# Tuning a minibinder against an MPN domain protein

The starting design is a 63-residue minibinder that lays its third helix, and the tail after it, across an MPN domain-containing protein from Brevibacillus.

Target sequence: MTRTVWDEIIRDSLEKRPNETCGLLSGRNGSAQTVWRMENTLKSPVAFAMDPKQIQHVFHEMALRGEHLVGIYHSHPTAPPIPSPEDIAYCRYPEVAYLIVSLASPQPVLGCFRIEGSFARMYPYTVRN

Starting binder: MIETLRELIERLRREYGEEAKEVVDLYYKAKKEGSGRVTLALMIKLFEFLRKHGQSLENVKMD

Computed backbone of the complex, before any changes:
Amino acid sequence: MTRTVWDEIIRDSLEKRPNETCGLLSGRNGSAQTVWRMENTLKSPVAFAMDPKQIQHVFHEMALRGEHLVGIYHSHPTAPPIPSPEDIAYCRYPEVAYLIVSLASPQPVLGCFRIEGSFARMYPYTVRN
Amino acid sequence: MIETLRELIERLRREYGEEAKEVVDLYYKAKKEGSGRVTLALMIKLFEFLRKHGQSLENVKMD
Repeated sequence: MTRTVWDEIIRDSLEKRPNETCGLLSGRNGSAQTVWRMENTLKSPVAFAMDPKQIQHVFHEMALRGEHLVGIYHSHPTAPPIPSPEDIAYCRYPEVAYLIVSLASPQPVLGCFRIEGSFARMYPYTVRN
Repeated sequence: MIETLRELIERLRREYGEEAKEVVDLYYKAKKEGSGRVTLALMIKLFEFLRKHGQSLENVKMD
């Protein structure tokens, strides 16, 4: 993931406090290149939901760029960067990176996961310039 | 041509049978539970299924 993408995810997350932030990542060859900031329709500090019409629109825009979905992100304003039981139960996209930004500590922490079956695997990532 | 999401799901079940089962199941789960995470799962899986078969969501009415 590039520094620009990482910075944008963090900025989006900080701007939406105390609510959870959510969004989508698209790119080519499994590399995240575009951040799609999504509205959290729940406006909640502990949950997120995206409007299916906004999702449909963003998928169309990804296709126009020649990109595909490579990641999903959301923030935990006060919790660690670890998938919740709800994340594990409902977000089983083994081919898509699942990113969680924790704002619980003085420095934001981004965790990257793959959710397979009833388990989440932590996935190492690098930030490139 | 404009299909509703429900009409699309029923068409996929009819045309693809067991191959479409996961997407069909997610649709009815999203209708029953109203969970944002289930809705996202549906949209992702539906998009991937349609693309695999040379189709798209572009003309589907989200209701």

At the front of that helix, binder R37 forms a salt bridge with target D87. Further along, binder L40, M43, I44 and F47 cover a mostly hydrophobic surface that includes the target's I55, F59, I72 and Y93. The tail runs past target Q56 and H60, while K29 of the binder's second helix rests on target Y90.

All structures and binding outcomes here come from a model's assessment of each interface, and nothing has been measured. Every mutant is compared with the parent sequence, meaning the best design so far.

## The front of helix 3 and the tail

We begin with E33Y/V38A/E58R. Binder E33 grazes target Y90, V38 leans on the same ring, and E58 lies against target H60. For this mutant, the predicted association is on par with the parent sequence. Y33 finds no lasting partner, while A38 and R58 keep their predecessors' contacts. Since the charge at 58 is reversed, that contact may depend little on charge.

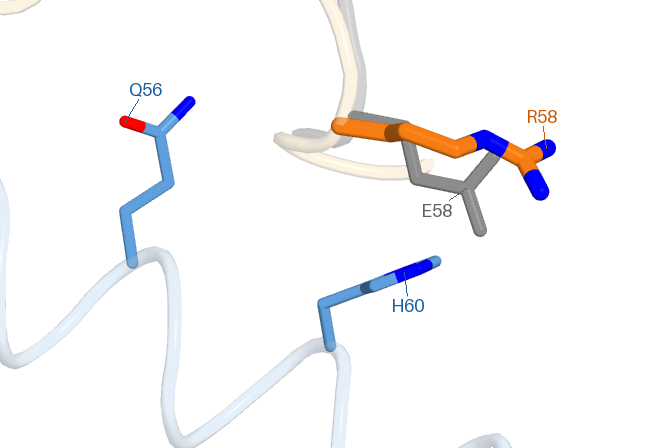
E58R near target Q56 and H60, with the old side chain in gray, the new one in orange and target residues in blue. These views use one predicted model apiece and draw its polar contacts as dashes; the text goes by what most predictions agree on, which may be fewer bonds.

R37H replaces the arginine that pairs with target D87 and packs against F48, E86 and Y90. In the model, it looks like neither a better nor a worse binder than the parent sequence. Histidine keeps those neighbors and hydrogen bonds to D87, which apparently serves about as well as the salt bridge.

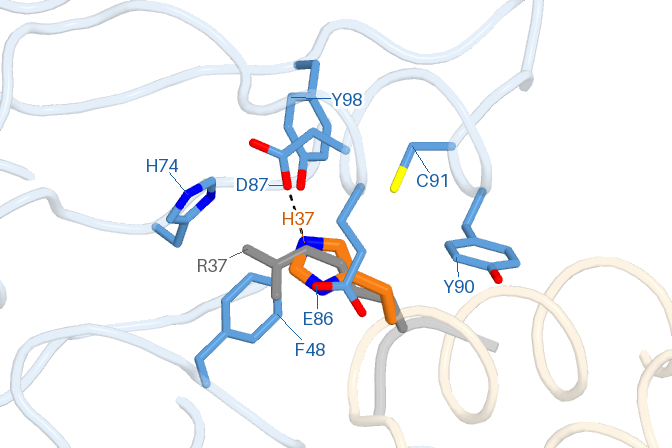
R37H among target F48, E86, D87 and Y90.

F47H/M62H alters the binder's contacts with target F59, at position 47, and with K53 and Q56, at position 62. Against the parent sequence, it ties on predicted affinity. H47 stays on F59, and H62 touches target P52 and K53 and hydrogen bonds to Q56. Binder K45 also bonds to the backbone of target R92, but the added bonds bring no net gain.

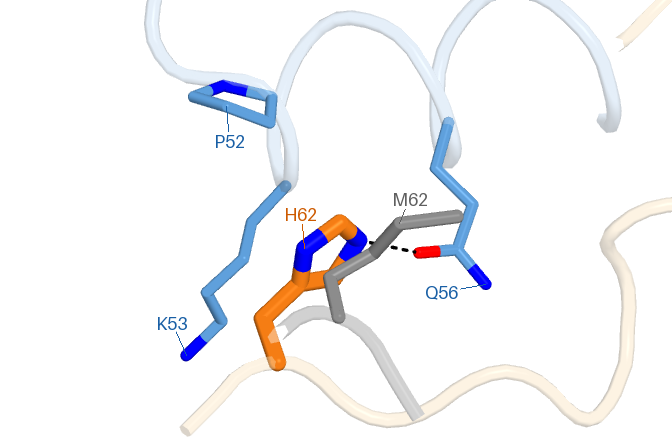
M62H beside target P52, K53 and Q56.

R37K/E58D keeps both charges, shortening the binder side chains at target D87 and H60. Carrying it, the binder is probably stronger than the parent sequence, so both changes go forward. K37 forms salt bridges with target E86 and D87 and a hydrogen bond with S84, while D58 gains a hydrogen bond to H60. Lysine's compact charged tip may suit this acidic spot, though either change could be responsible.

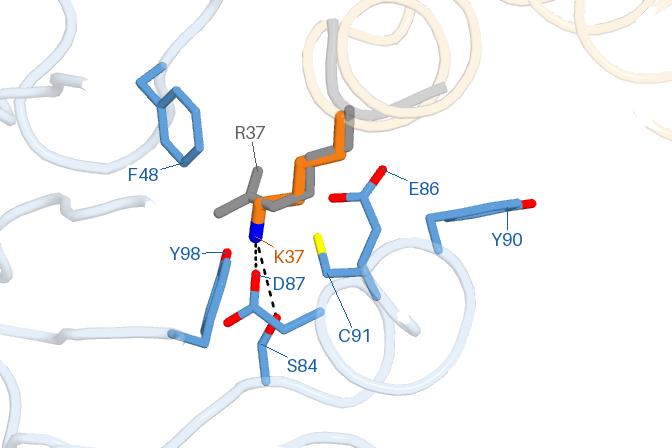
R37K with target F48, S84, E86, D87 and Y90.

## Along helix 3 and its neighbors

F47Q swaps the ring resting on target F59 for a polar amide. Basically, it leaves predicted binding where it was. Glutamine still lies against F59, suggesting that this contact does not need an aromatic partner.

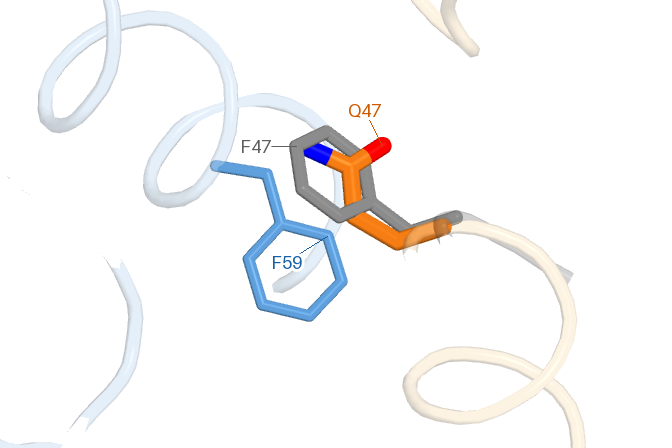
F47Q next to target F59.

In K29G/S35A, the binder residues at stake are K29, which packs against and hydrogen bonds to target Y90, and S35, which hydrogen bonds to target E86. The modelled association is disfavored relative to the parent sequence. Neither replacement keeps a steady hold on the target. The lost bonds could explain this, and glycine may also loosen the second helix.

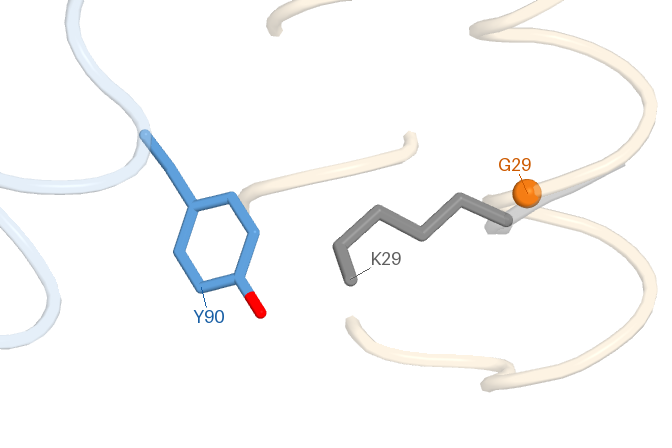
K29G beside target Y90.

K37R/T39G/I44V changes the lysine at target E86 and D87, the threonine on P52, and the isoleucine on L69, I72 and Y93. It looks like a worse binder than the parent sequence in the prediction. R37 keeps both salt bridges and adds another to target E20, but G39 loses P52 and V44 loses I72. Extra charge pairing may not make up for thinner packing and a more flexible helix.

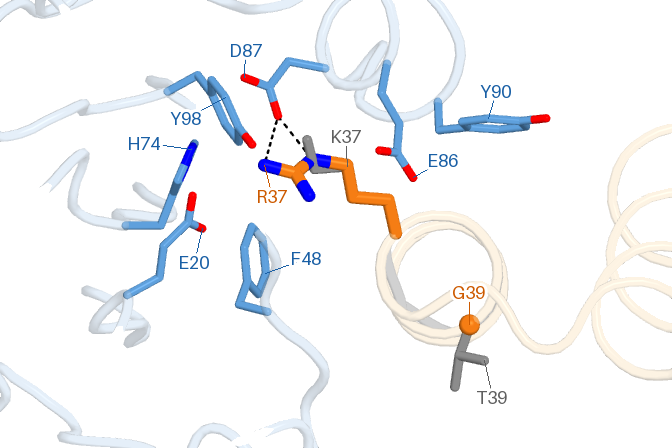
K37R/T39G, with target E20, F48, H74, E86, D87 and Y90.

M1S/I44V/F47Q combines two familiar changes, at the binder residues touching target L69, I72, Y93 and F59, with one at the N-terminus, which has no stable target contact. It wins on predicted affinity and becomes the parent sequence. S1 stays clear of the target, V44 again gives up I72, Q47 remains on F59, and binder L57 now joins it there. F47Q alone was neutral and I44V was part of a weaker mutant, so the gain cannot be assigned to one change.

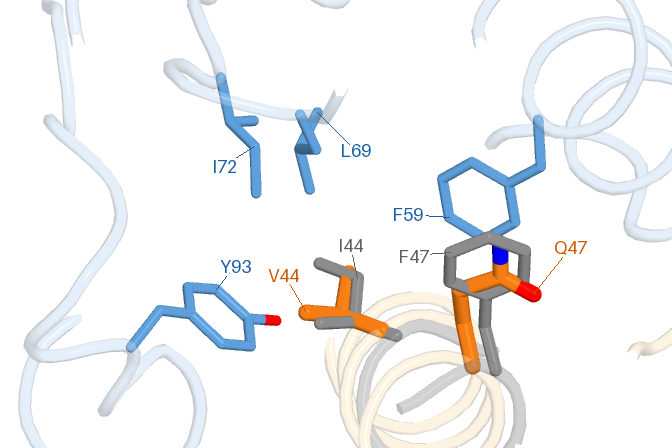
I44V/F47Q with target F59, L69, I72 and Y93.

L42F/Q47K alters binder L42, which has no regular target partner, and the glutamine on target F59. The result is probably a weaker binder than the parent sequence. F42 gains no partner and K47 still touches F59. Elsewhere, binder K37 loses its salt bridge to target E86, L40 leaves target F48, and K45 loses its bond to the target's R92 backbone. Either the added bulk or the new charge might unsettle the helix.

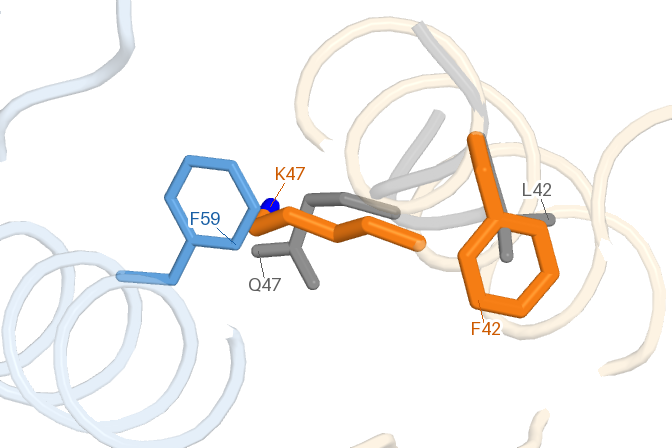
Q47K/L42F, with target F59.

L40G/V44W reworks the middle of the helix, where binder L40 contacts target F48, M50 and I72, and V44 contacts L69 and Y93. It pushes predicted binding sharply downward. The model cannot place this mutant reliably, so there are no new contacts to read. Glycine probably leaves a hydrophobic gap, while tryptophan may be too large for the valine's space.

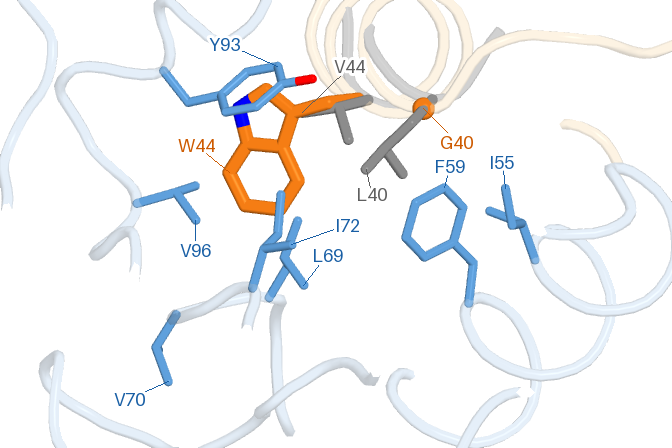
V44W/L40G laid onto the parent's pose, near target I55, F59, L69, I72 and Y93.

F49L changes a helix 3 residue that makes no sustained contact with the target. The computed association is favored over the parent sequence, and the change is kept. L49 has no target partner either, but the binder shifts. Its T39 and L40 now reach target I55, and K37 settles on Y90, giving up packing against F48 and E86. Binder K29 leaves Y90. The effect appears indirect, perhaps through how the binder's own helices fit together.

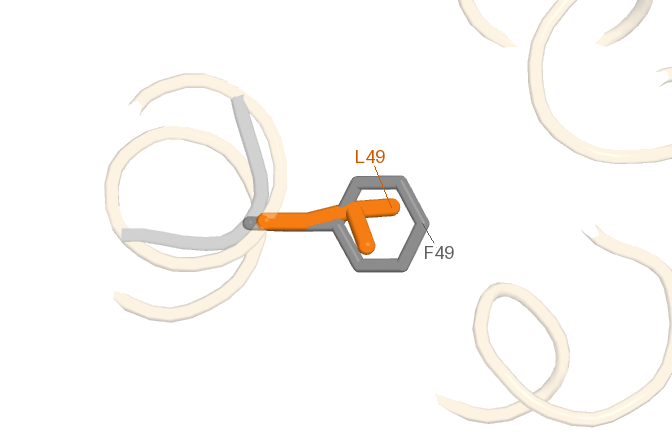
F49L, with the old binder laid onto the new pose and no target residue near enough to draw.

V44M/R51T changes the valine now resting on target Y93 and the arginine on target H68. In the model, it looks like a much worse binder than the parent sequence. M44 extends to target L69 and I72, while T51 lets go of H68. The pose shifts, restoring binder K29 to Y90 but pulling T39 and L40 off target I55. The longer methionine may pry the helix away, or the H68 contact may be missed.

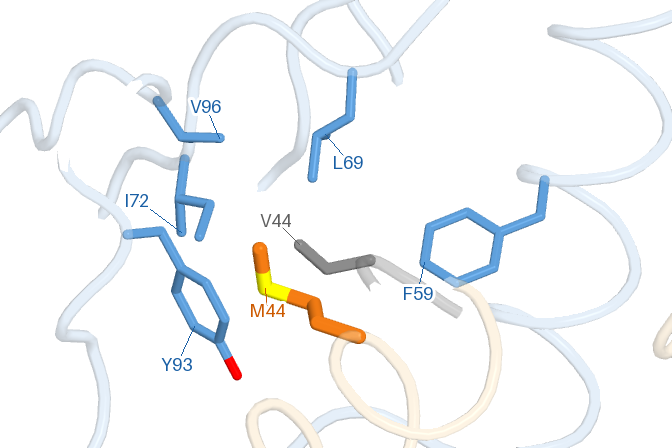
V44M among target F59, L69, I72 and Y93.

## The tail and the edges of the helix

D63K reverses the charge of the binder's last residue, which makes a backbone hydrogen bond to target Q56. Against the parent sequence, it loses on predicted affinity. K63 has no persistent contact. Lysine offers the same backbone atoms, so the side chain presumably influences where the tail lies.

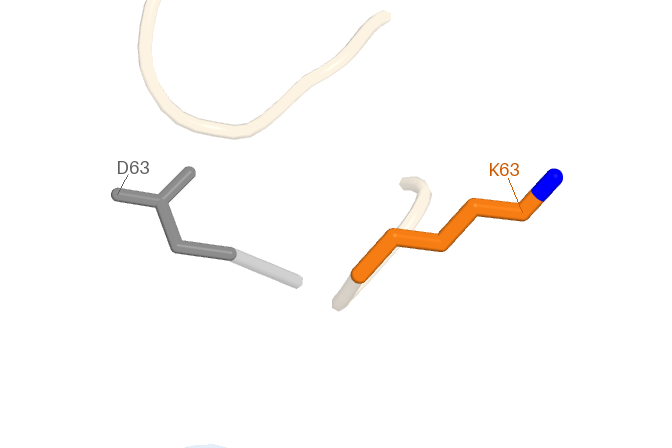
D63K, with the old binder laid onto the new pose and no target residue within drawing range.

L57F/D58Y puts rings in the tail. Binder L57 touches target F59, while D58 makes a backbone hydrogen bond to H60 and lies against A63 and L64. This mutant probably binds no differently from the parent sequence. F57 adds contact with H60, and Y58 keeps the backbone bond and L64 but loses A63. This stretch seems to accept extra bulk without rewarding it.

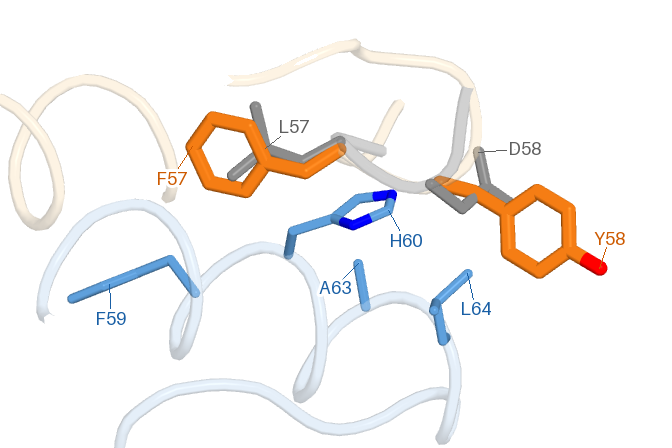
D58Y/L57F along target F59, H60, A63 and L64.

K37M/M62H replaces the lysine on target Y90 and the methionine on Q56 and H60. It drives predicted binding steeply down. M37 nestles among target F48, I72, Y90, C91 and Y98, and H62 moves to P52 and K53, hydrogen bonding to Q56. The whole binder shifts, with T39 leaving target I55 and L40 leaving Y90 and Y93. Burying methionine may draw the helix out of place, though H62, tolerated in an earlier background, could also contribute.

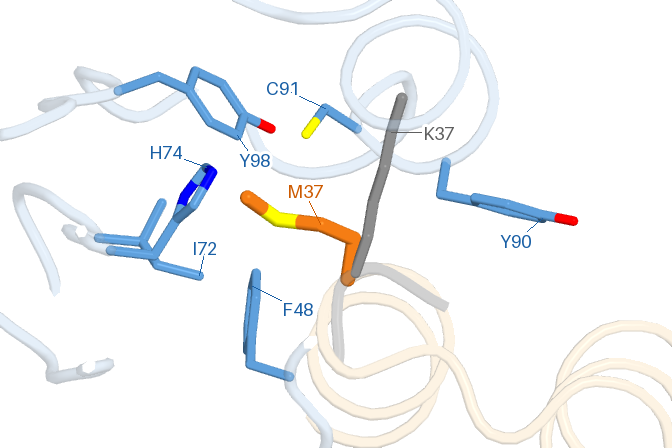
K37M among target F48, I72, Y90, C91 and Y98, with the old binder laid onto the new pose.

T39W/L57W/V60Y enlarges the binder's T39, on target P52 and I55, its L57, on F59, and its V60, which makes a backbone hydrogen bond to H60. The predicted association is strongly disfavored relative to the parent sequence. W39 trades I55 for Q56, W57 adds target A63, and Y60 bonds to the Q56 backbone instead. Binder M62 loses H60 and D63 loses its bond to Q56. Together, the rings probably crowd the tail out of position.

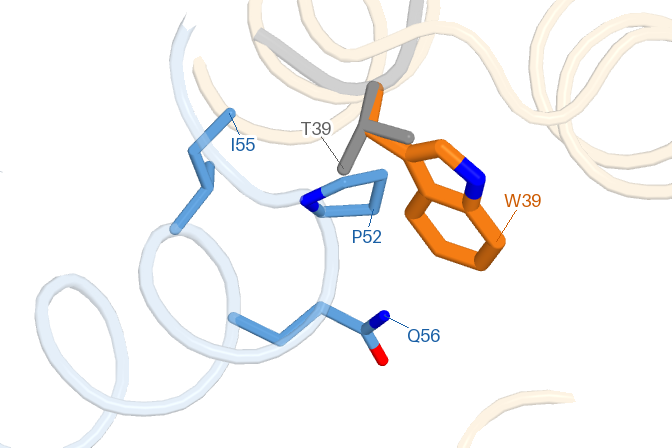
T39W beside target P52, I55 and Q56.

M62Y changes only the methionine lying across target Q56 and H60. It looks like a far worse binder than the parent sequence in the model. Y62 keeps Q56 but, like histidine before it, turns toward target P52 and K53. Binder D58 and D63 lose their backbone bonds to H60 and Q56, and L40 leaves target Y90. In this pose, a flexible methionine seems to let the tail lie as a rigid ring cannot.

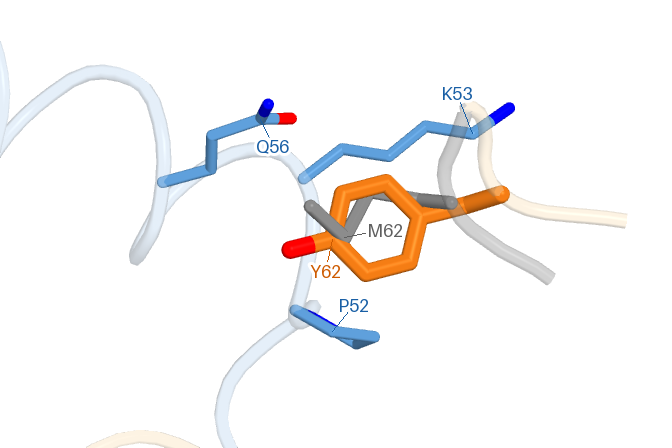
M62Y near target P52, K53 and Q56, with the old binder laid onto the new pose.

K45Y replaces a binder lysine that currently has no consistent target partner. Against the parent sequence, it loses heavily on predicted affinity. Y45 packs against target R92, Y93 and P94 and hydrogen bonds to the R92 backbone. However, the binder shifts, taking T39 and L40 off target I55 and K37 off Y90. The new contacts apparently come at the expense of a better overall fit.

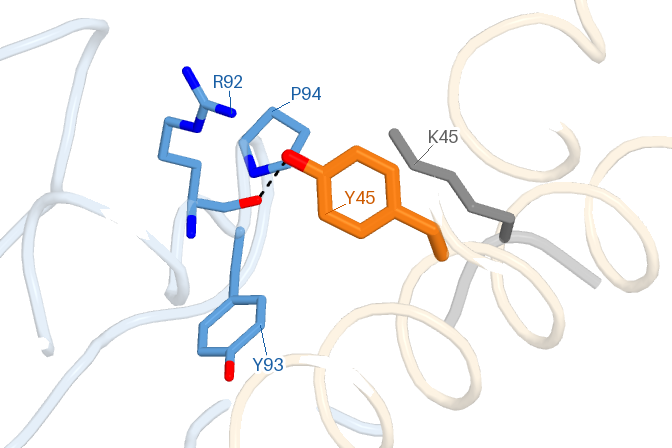
K45Y against target R92, Y93 and P94.

## What this target wants

The best design overall carries M1S/R37K/I44V/F47Q/F49L/E58D. It is predicted to bind far better than the start, with a confidently modelled interface.

Final binder: SIETLRELIERLRREYGEEAKEVVDLYYKAKKEGSGKVTLALMVKLQELLRKHGQSLDNVKMD

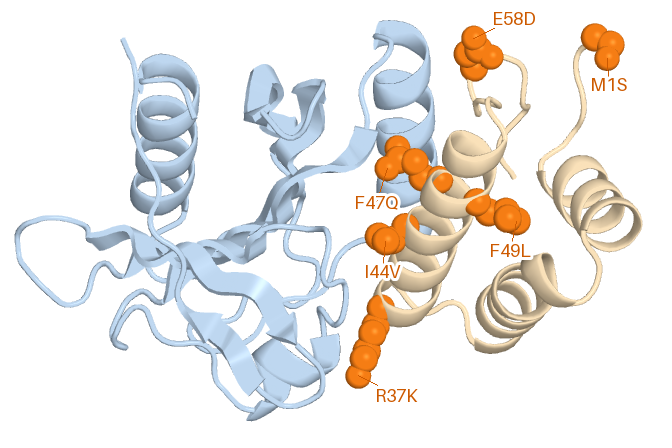
The final complex, with the target in pale blue, the binder in pale orange and side chains that differ from the start as orange spheres.

The predictions favor a helix seated on the target's I55, F59, Y90 and Y93. Modest, mostly hydrophobic side chains fill that face: binder T39, L40 and M43 meet I55, while A41 and V44 meet Y93, with A41 adding a backbone hydrogen bond. Leucine is preferred to phenylalanine at binder position 49, outside the interface.

Polar side chains with some reach suit the edges. Binder K37 rests on target Y90, R51 on H68, and Q47 touches F59 while hydrogen bonding to the L69 backbone. The tail holds target H60 and Q56 through backbone bonds at binder positions 58, 60 and 63, and does best with methionine at 62 and aspartate at 63.

The predictions argue against tyrosine at binder positions 45 and 62 and lysine at 63. From combined changes, they also caution against glycine in the helices, methionine at 37, and bulky side chains at 39 or 44. Above all, they discourage trading the helix's hold on I55 or the tail's backbone bonds for extra contacts at a single residue.